Engineer: A tryptophan on a helix sits amid the site we're looking at, on an antibiotic biosynthesis monooxygenase from Gammaproteobacteria. The binder is a nanobody, numbered sequentially along its chain.

The target sequence is MLTIIARPTVDPTQLEKVKAAMLELVMQSRQEEGCLFYELHQDKQQSNRFVFVETWQNKALWKQHMEGEAIRTFNEKISGAIIGFELQEMTKIA

The starting nanobody is QVQLVESGGGLVQPGGSLRLSCAASGSDSLVLSSGWYRQAPGKQRELVAHIRLFGFKNYADSVKGRFTISRDNAKNTVYLQMNSLKPEDTAVYYCNEDYIDFDDDDEDGLDFGESWGQGTQVTVSS

Co-folded model of the target and the binder:
Amino acid sequence: MLTIIARPTVDPTQLEKVKAAMLELVMQSRQEEGCLFYELHQDKQQSNRFVFVETWQNKALWKQHMEGEAIRTFNEKISGAIIGFELQEMTKIA
Amino acid sequence: QVQLVESGGGLVQPGGSLRLSCAASGSDSLVLSSGWYRQAPGKQRELVAHIRLFGFKNYADSVKGRFTISRDNAKNTVYLQMNSLKPEDTAVYYCNEDYIDFDDDDEDGLDFGESWGQGTQVTVSS
Repeated sequence: MLTIIARPTVDPTQLEKVKAAMLELVMQSRQEEGCLFYELHQDKQQSNRFVFVETWQNKALWKQHMEGEAIRTFNEKISGAIIGFELQEMTKIA
Repeated sequence: QVQLVESGGGLVQPGGSLRLSCAASGSDSLVLSSGWYRQAPGKQRELVAHIRLFGFKNYADSVKGRFTISRDNAKNTVYLQMNSLKPEDTAVYYCNEDYIDFDDDDEDGLDFGESWGQGTQVTVSS
């Protein structure tokens, strides 16, 4: 079981476009093989900062997601408007 | 591990153009960031340009408006288009990638890696 924390920082001048694309990505990703949990959070103080919390059956299925149509469509819609991105692997302990 | 091979360097007159390529091979990987660095004799290596996952690009002030970074994911290749070259751009140019390596057997663990190319010489001179 793989837990992923992804932390995009969005270009604040394109926030509504990117947020809409992120919501579509969430809905599509939840339908994918191996997706156990997929949730999007927005920072209350810096509204252009987001956190994806994801749980996948294994890293092979997460790799398939990252190479998949939902991510490809998302990337095309946002067109470089994610100006920062951090990725963490986590162990779920509770 | 990912192996990086640069090409496209050479000798060019001031005002000329070159296109550097960096081809990635070896491991099945997800690229998080690709970049070009340069080092002139006696100087520290400096960032020239990078492109992050999802396409955000950043450039050193000295090359803005003249250089363009791009990535072709289908070819696993990152490019640096260098226009309006100046003698100050003379350096060895290195390709760098940060990535996740999928060729390990740990189903639950991500293997983060970093690779550098061997460098390609760019010389701008009359």

How do they meet?

Analyst: The structures are computed, and each outcome is inferred from a model's assessment of the interface, not measured. That tryptophan is the target's Trp62, touched by the binder's Leu30 from CDR1 and Ile100, Phe102 and Leu110 from CDR3. Acidic binder residues pair with the target's Lys59 and Lys63, while CDR2 lies over the region around target Phe85.

Engineer: The first trial changes the binder's aspartate 104 to serine and aspartate 108 to histidine, both in CDR3. What happens?

Analyst: Computed binding stays about level, so the start remains the working design. Ser104 replaces a salt bridge to target Lys59 with hydrogen bonds, and His108 keeps the aspartate's contacts with target Met1. Binder Gly109 loses its bond to Lys59. Neither negative charge appears essential.

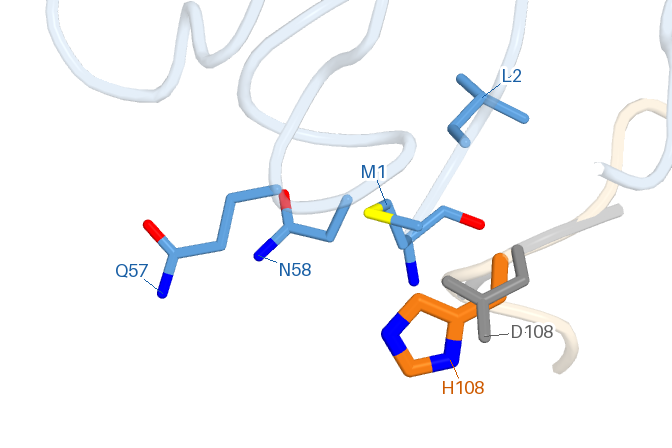
Aspartate 108 to histidine near target Met1 and Leu2, with the old side chain gray, the new one orange and target residues blue. The close-ups each come from a single predicted structure, whose polar contacts are dashed; only those that persist from model to model count as bonds in the text.

Engineer: What about phenylalanine 56 to leucine in CDR2, with phenylalanine 102 to leucine in CDR3?

Analyst: This is expected to be a much weaker binder. The original rings rest on the target, Phe56 on Ile83 and Phe102 on Trp62 and Lys63. The variant has no reliable placement, so I can't describe its contacts or say which change is responsible.

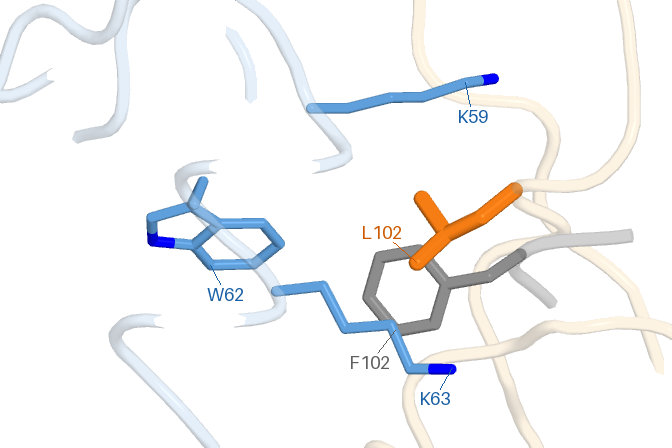
Phenylalanine 102 to leucine, with target Lys59, Trp62 and Lys63.

Engineer: And phenylalanine 54 to serine, alone?

Analyst: Computed binding goes down sharply. This CDR2 ring nestles among the target's Phe74, Asn75, Ile78, Ile82 and Phe85, whereas serine reaches only Ile82. The binder's Leu53 and Phe112 also lose their contacts. A small polar group probably leaves this largely hydrophobic pocket unfilled.

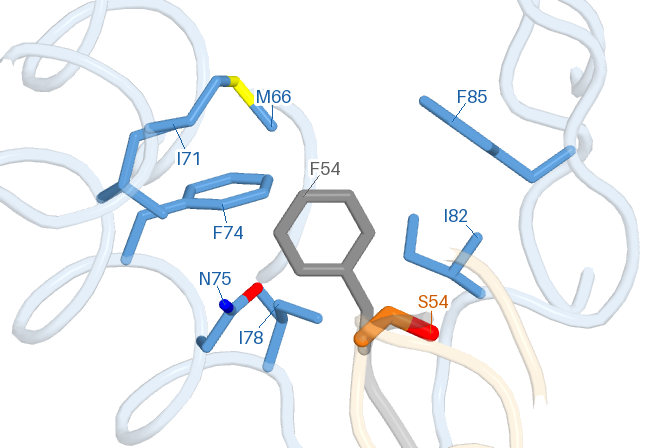
Phenylalanine 54 to serine among target Phe74, Asn75, Ile78, Ile82 and Phe85.

Engineer: Next is aspartate 28 to tyrosine in CDR1, together with phenylalanine 56 to valine.

Analyst: The pair is predicted to destabilize the complex greatly. Tyr28 still lies against target Lys63 but cannot form the aspartate's salt bridge. Val56 touches target Ile82 and Gly84 as well as Ile83, while CDR3 loses packing against target Met1, Ile4 and Leu87. The lost charge pair may matter, but the changes aren't separated.

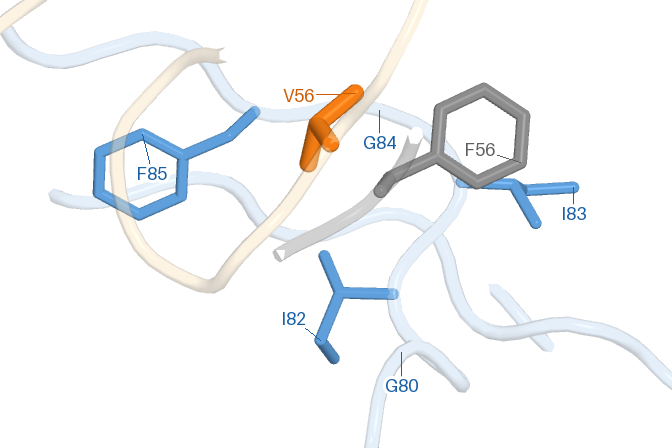
Phenylalanine 56 to valine beside target Ile82, Ile83 and Gly84.

Engineer: How about arginine 52 to glutamine in CDR2, with aspartate 104 to glycine?

Analyst: Computed binding goes up, and this becomes the working design. Gln52, like the arginine, only grazes the target strand around Phe85. Gly104 gives up the salt bridge to target Lys59, and the binder's Glu107 and Asp108 lose contacts too. The contacts don't explain the gain, and neither change can take the credit alone.

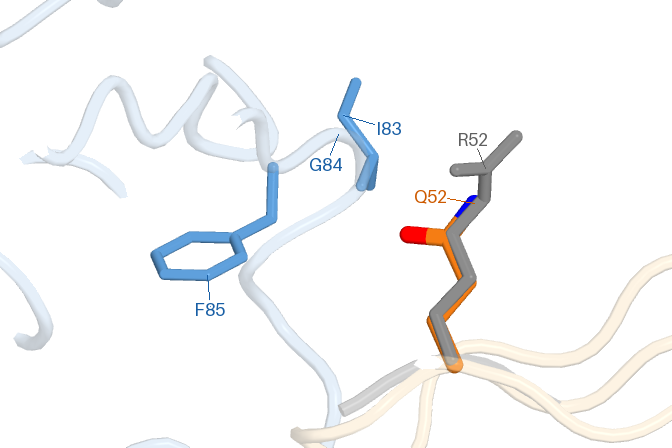
Arginine 52 to glutamine beside target Ile83, Gly84 and Phe85.

Engineer: From there, what do leucine 53 to threonine and phenylalanine 102 to valine do?

Analyst: They give what is expected to be a far weaker binder. Thr53 keeps the leucine's contact with target Phe85. Val102 retains only target Lys63, where the ring also covers Lys59 and Trp62. CDR1 picks up some contacts, but binder Asp106 loses its bond to Lys59. I suspect valine's short reach, though the threonine could contribute.

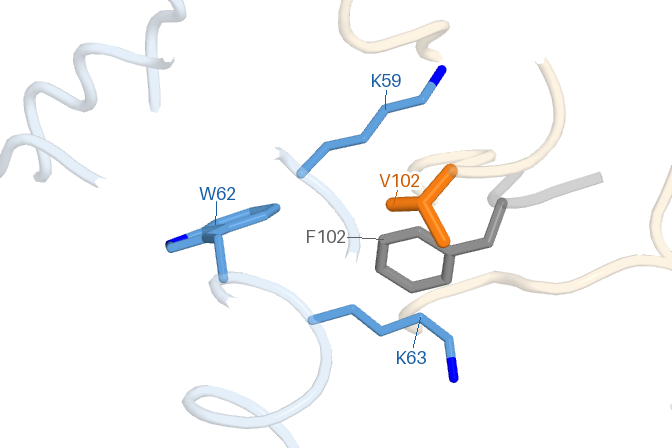
Phenylalanine 102 to valine, with target Lys59, Trp62 and Lys63.

Engineer: And glutamate 107 to aspartate, in CDR3?

Analyst: Predicted binding is essentially unchanged, and the working design keeps its glutamate. Either residue just brushes target Lys59, so shortening the side chain while keeping its charge probably has little to disturb.

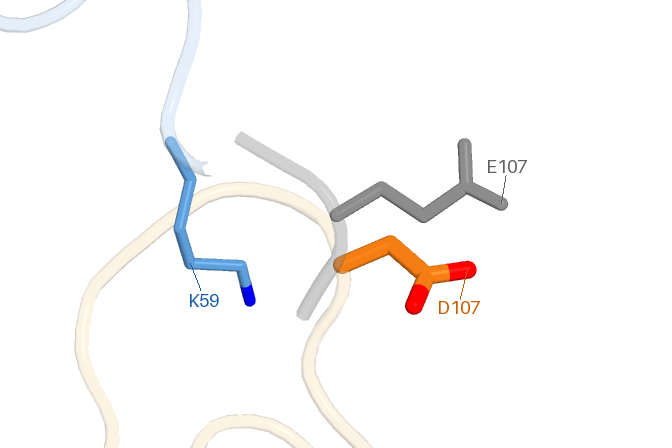
Glutamate 107 to aspartate near target Lys59.

Engineer: What follows from leucine 110 to glutamine?

Analyst: That change is predicted to destabilize the complex. The leucine fits among the target's Leu2, Lys59, Trp62 and Glu89, and its backbone hydrogen-bonds to Glu89. Glutamine holds no lasting contact. The loop's bonds to Lys59 shift to binder Asp101 and Asp111, which apparently cannot make up for a lost hydrophobic anchor.

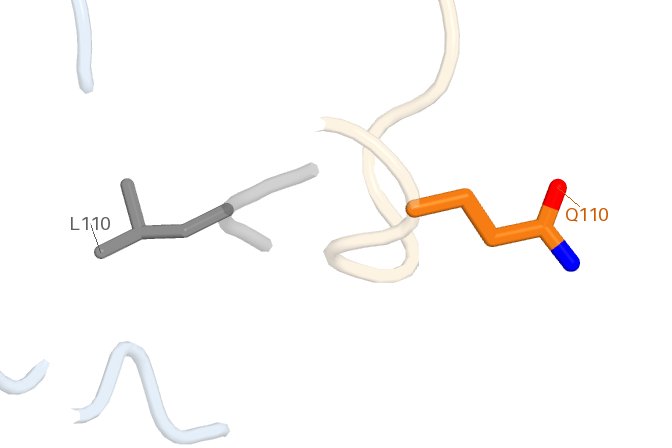
Leucine 110 to glutamine, with the old binder laid onto the new pose and no target residue close enough to draw.

Engineer: Now take phenylalanine 54 to lysine with phenylalanine 102 to tyrosine.

Analyst: Computed binding goes down steeply. No dependable pose emerges, so there are no new contacts to read. Lysine would bring a charge into the hydrophobic pocket by target Phe74 and Phe85, a plausible cause. Tyrosine would add a hydroxyl to the ring beside target Trp62, and its own effect is unknown.

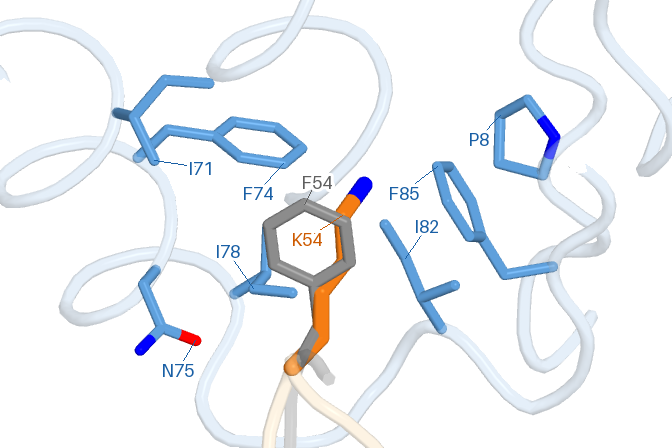
Phenylalanine 54 to lysine, laid onto the earlier design's pose, with target Phe74, Asn75, Ile82 and Phe85.

Engineer: What about phenylalanine 54 to isoleucine?

Analyst: A much weaker binder is expected. Isoleucine keeps the target's Ile82 and Phe85 but loses Phe74 and Asn75, and binder Leu53 comes away from Phe85. Taken with the serine result, this suggests that hydrophobicity isn't enough, and that the pocket favors the reach and flat face of an aromatic ring.

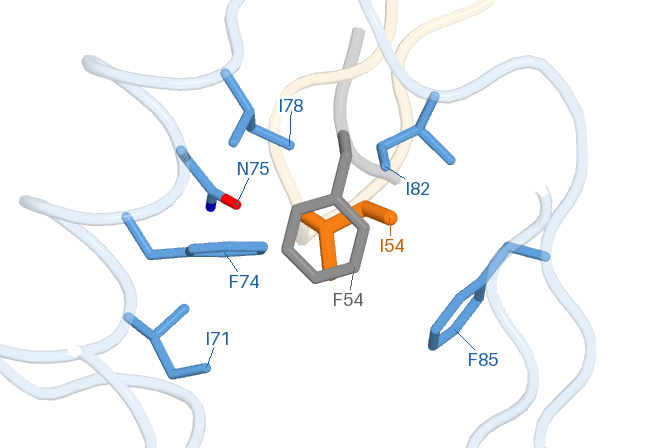
Isoleucine replacing phenylalanine 54, with target Phe74, Asn75, Ile82 and Phe85.

Engineer: And phenylalanine 56 to alanine?

Analyst: This is predicted to stabilize the complex, and it joins the working design. Alanine keeps target Ile83 and adds Gly84. Binder Gln52 now lies against target Phe85 and hydrogen-bonds to its backbone, while binder Phe54 reaches target Ile71. Less bulk may let CDR2 settle closer. The ring at 56 is dispensable, which casts suspicion on the changes paired with leucine and valine earlier, without clearing those larger side chains.

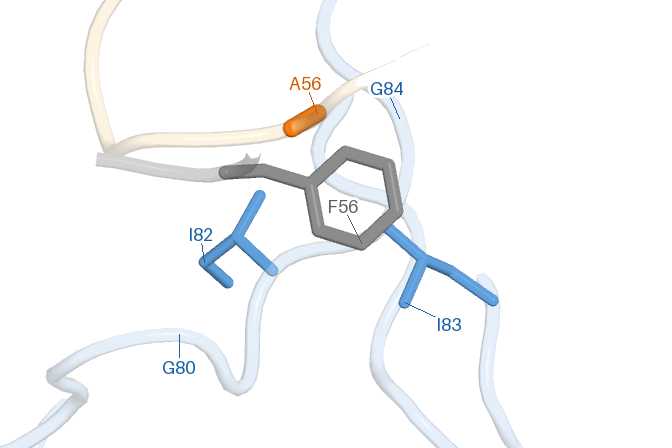
Phenylalanine 56 to alanine beside target Ile82, Ile83 and Gly84.

Engineer: What happens with aspartate 28 to tyrosine plus leucine 110 to tryptophan?

Analyst: There is a large drop in computed binding. Tyr28 forfeits the salt bridge to target Lys63 and finds no stable partner. Trp110 keeps the target's Trp62 and Glu89 but trades Leu2 and Lys59 for Ile4 and Leu87, while binder Phe112 loses Leu87. Binder Asp111 gains a salt bridge to Lys59. Crowding is possible, though Tyr28 is common to this drop and an earlier one.

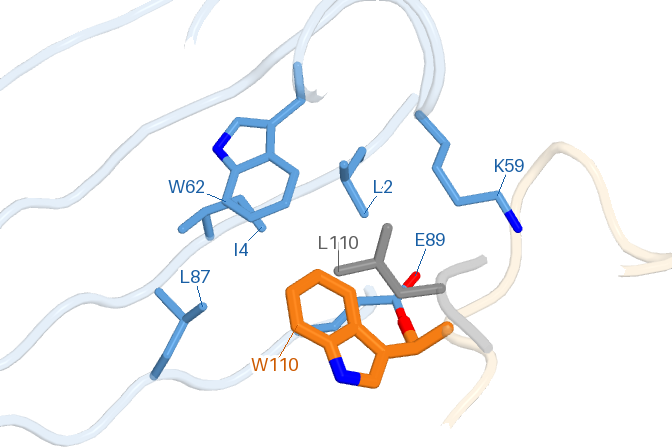
Leucine 110 to tryptophan among target Leu2, Ile4, Lys59, Trp62, Leu87 and Glu89.

Engineer: How do phenylalanine 102 to glutamine and aspartate 111 to alanine fare?

Analyst: Together they are predicted to destabilize the complex severely. Gln102 keeps target Lys63 but loses Trp62, as valine does. Position 111 only skims target Lys59 with either residue, and a backbone bond to that lysine passes from binder Asp106 to Asp101. Losing the aromatic contact seems the likelier cause, though it isn't isolated.

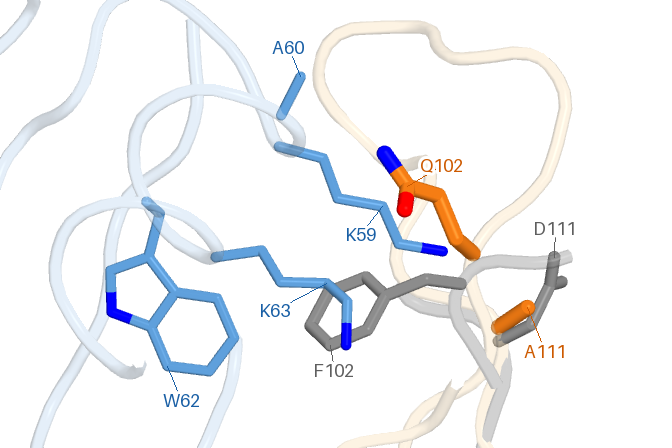
Phenylalanine 102 to glutamine and aspartate 111 to alanine, with target Lys59, Ala60, Trp62 and Lys63.

Engineer: And glycine 109 to leucine with aspartate 111 to glutamate?

Analyst: Computed binding hardly moves, so neither is kept. Leu109 loses the glycine's backbone bond to target Lys59, and Glu111 has no persistent contact. Meanwhile the binder's Gly104 and Glu107 gain bonds to Lys59, and Asp108 to target Met1. The loop seems able to exchange hydrogen bonds with little net effect.

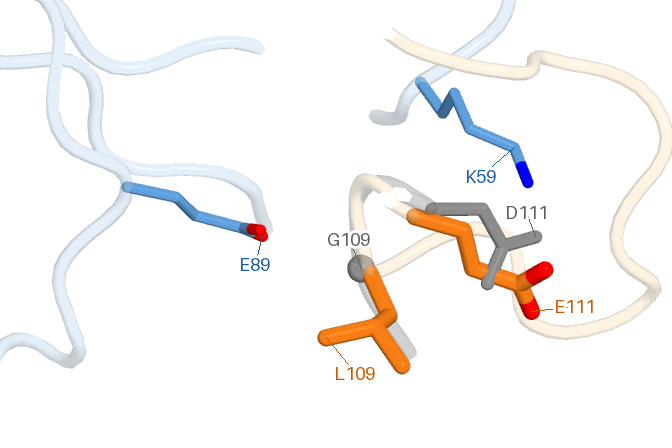
Glycine 109 to leucine and aspartate 111 to glutamate, with target Lys59 and Glu89.

Engineer: What about serine 29 to threonine in CDR1 and lysine 57 to isoleucine in CDR2?

Analyst: The variant is expected to bind about equally well, and the working design stands. Neither position engages the target consistently, before or after, which probably explains the indifference.

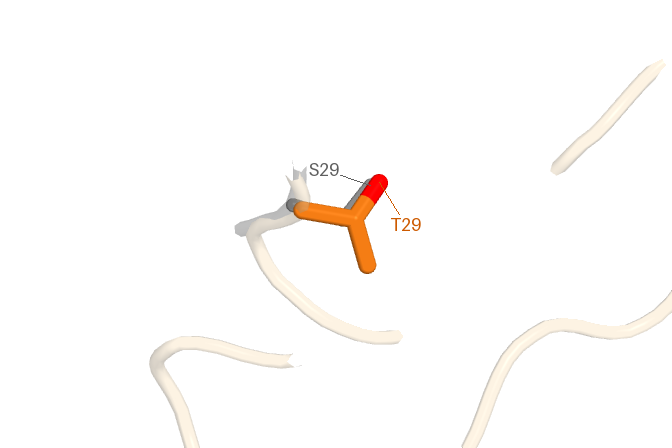
Serine 29 to threonine, with no target residue close enough to draw.

Engineer: Then glutamine 52 to methionine, with phenylalanine 112 to asparagine in CDR3?

Analyst: This one is expected to be a weaker binder. Methionine lacks the amide that bonds to the backbone of target Phe85, and makes only glancing contact. Asn112 loses the ring's hold on target Leu87 and Glu89. Either loss could account for the decline.

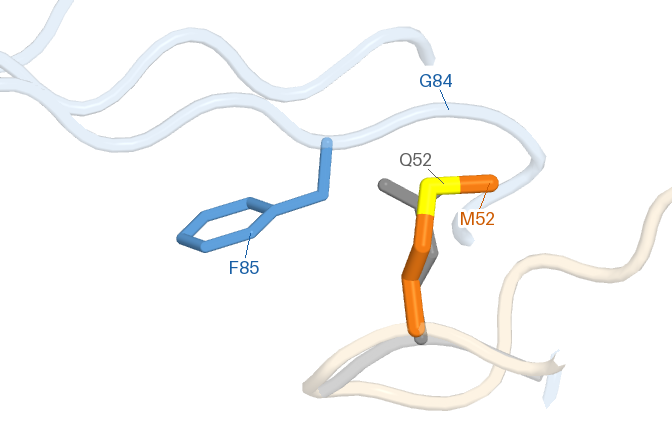
Glutamine 52 to methionine beside target Gly84 and Phe85.

Engineer: And aspartate 105 to proline with glycine 109 to serine?

Analyst: Computed binding goes up, and both enter the working design. Pro105 lightly touches target Lys59, where the aspartate has no regular partner. Ser109 loses the glycine's bond to that lysine, but the backbones of binder Phe102, Gly104 and Glu107 gain bonds to it. Replacing glycine and adding proline may stiffen the loop in a useful shape. That is tentative, since some of those bonds also appear with Leu109 without a predicted gain.

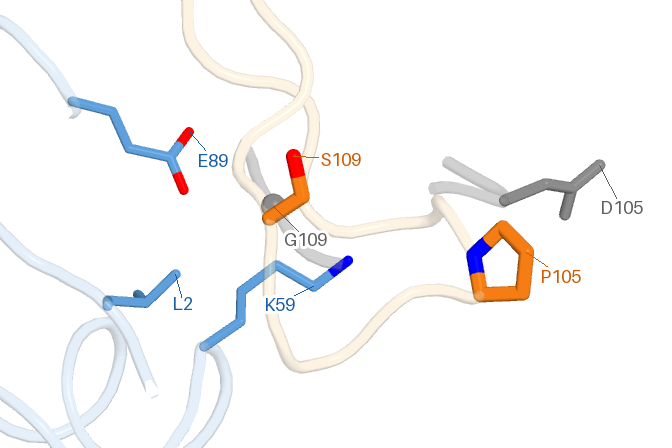
Glycine 109 to serine and aspartate 105 to proline, with target Leu2, Lys59 and Glu89.

Engineer: Which design is best overall?

Analyst: That one, carrying Gln52, Ala56, Gly104, Pro105 and Ser109. It is expected to be a much stronger binder than the start, and its interface is modelled with confidence.

Its sequence is QVQLVESGGGLVQPGGSLRLSCAASGSDSLVLSSGWYRQAPGKQRELVAHIQLFGAKNYADSVKGRFTISRDNAKNTVYLQMNSLKPEDTAVYYCNEDYIDFDGPDEDSLDFGESWGQGTQVTVSS

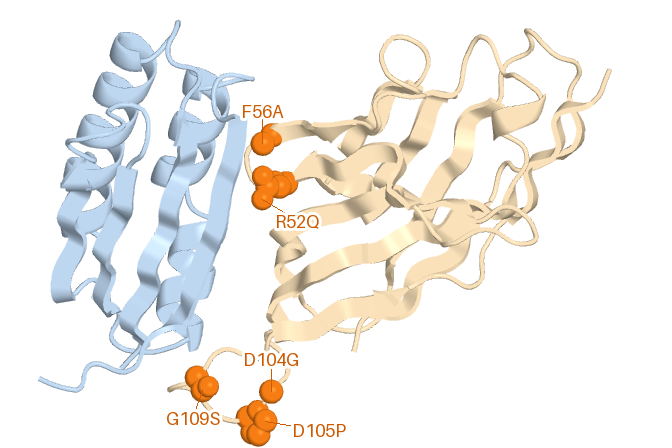
The whole final complex, with the target pale blue, the binder pale orange and side chains that differ from the start as orange spheres.

Engineer: So what does this target want from a binder?

Analyst: The predictions favor hydrophobic anchors of the proper shape. The clearest are Phe54 in the pocket by the target's Phe74 and Phe85, and Leu110 between its Leu2 and Trp62. On evidence from paired changes only, they also favor Phe102 against target Trp62, Phe112 against target Leu87, and Asp28 opposite target Lys63.

Around those anchors, they favor a small residue at 56, glutamine at 52 to bond with the backbone of target Phe85, and a CDR3 that meets target Lys59 through its backbone, with no need for acids at 104 or 105. Binder positions 29, 57, 107 and 108 appear tolerant of the changes tried. The predictions argue against small, polar or branched replacements for Phe54, a polar residue at 110 and, less certainly, tyrosine at 28 or giving up the ring at 102.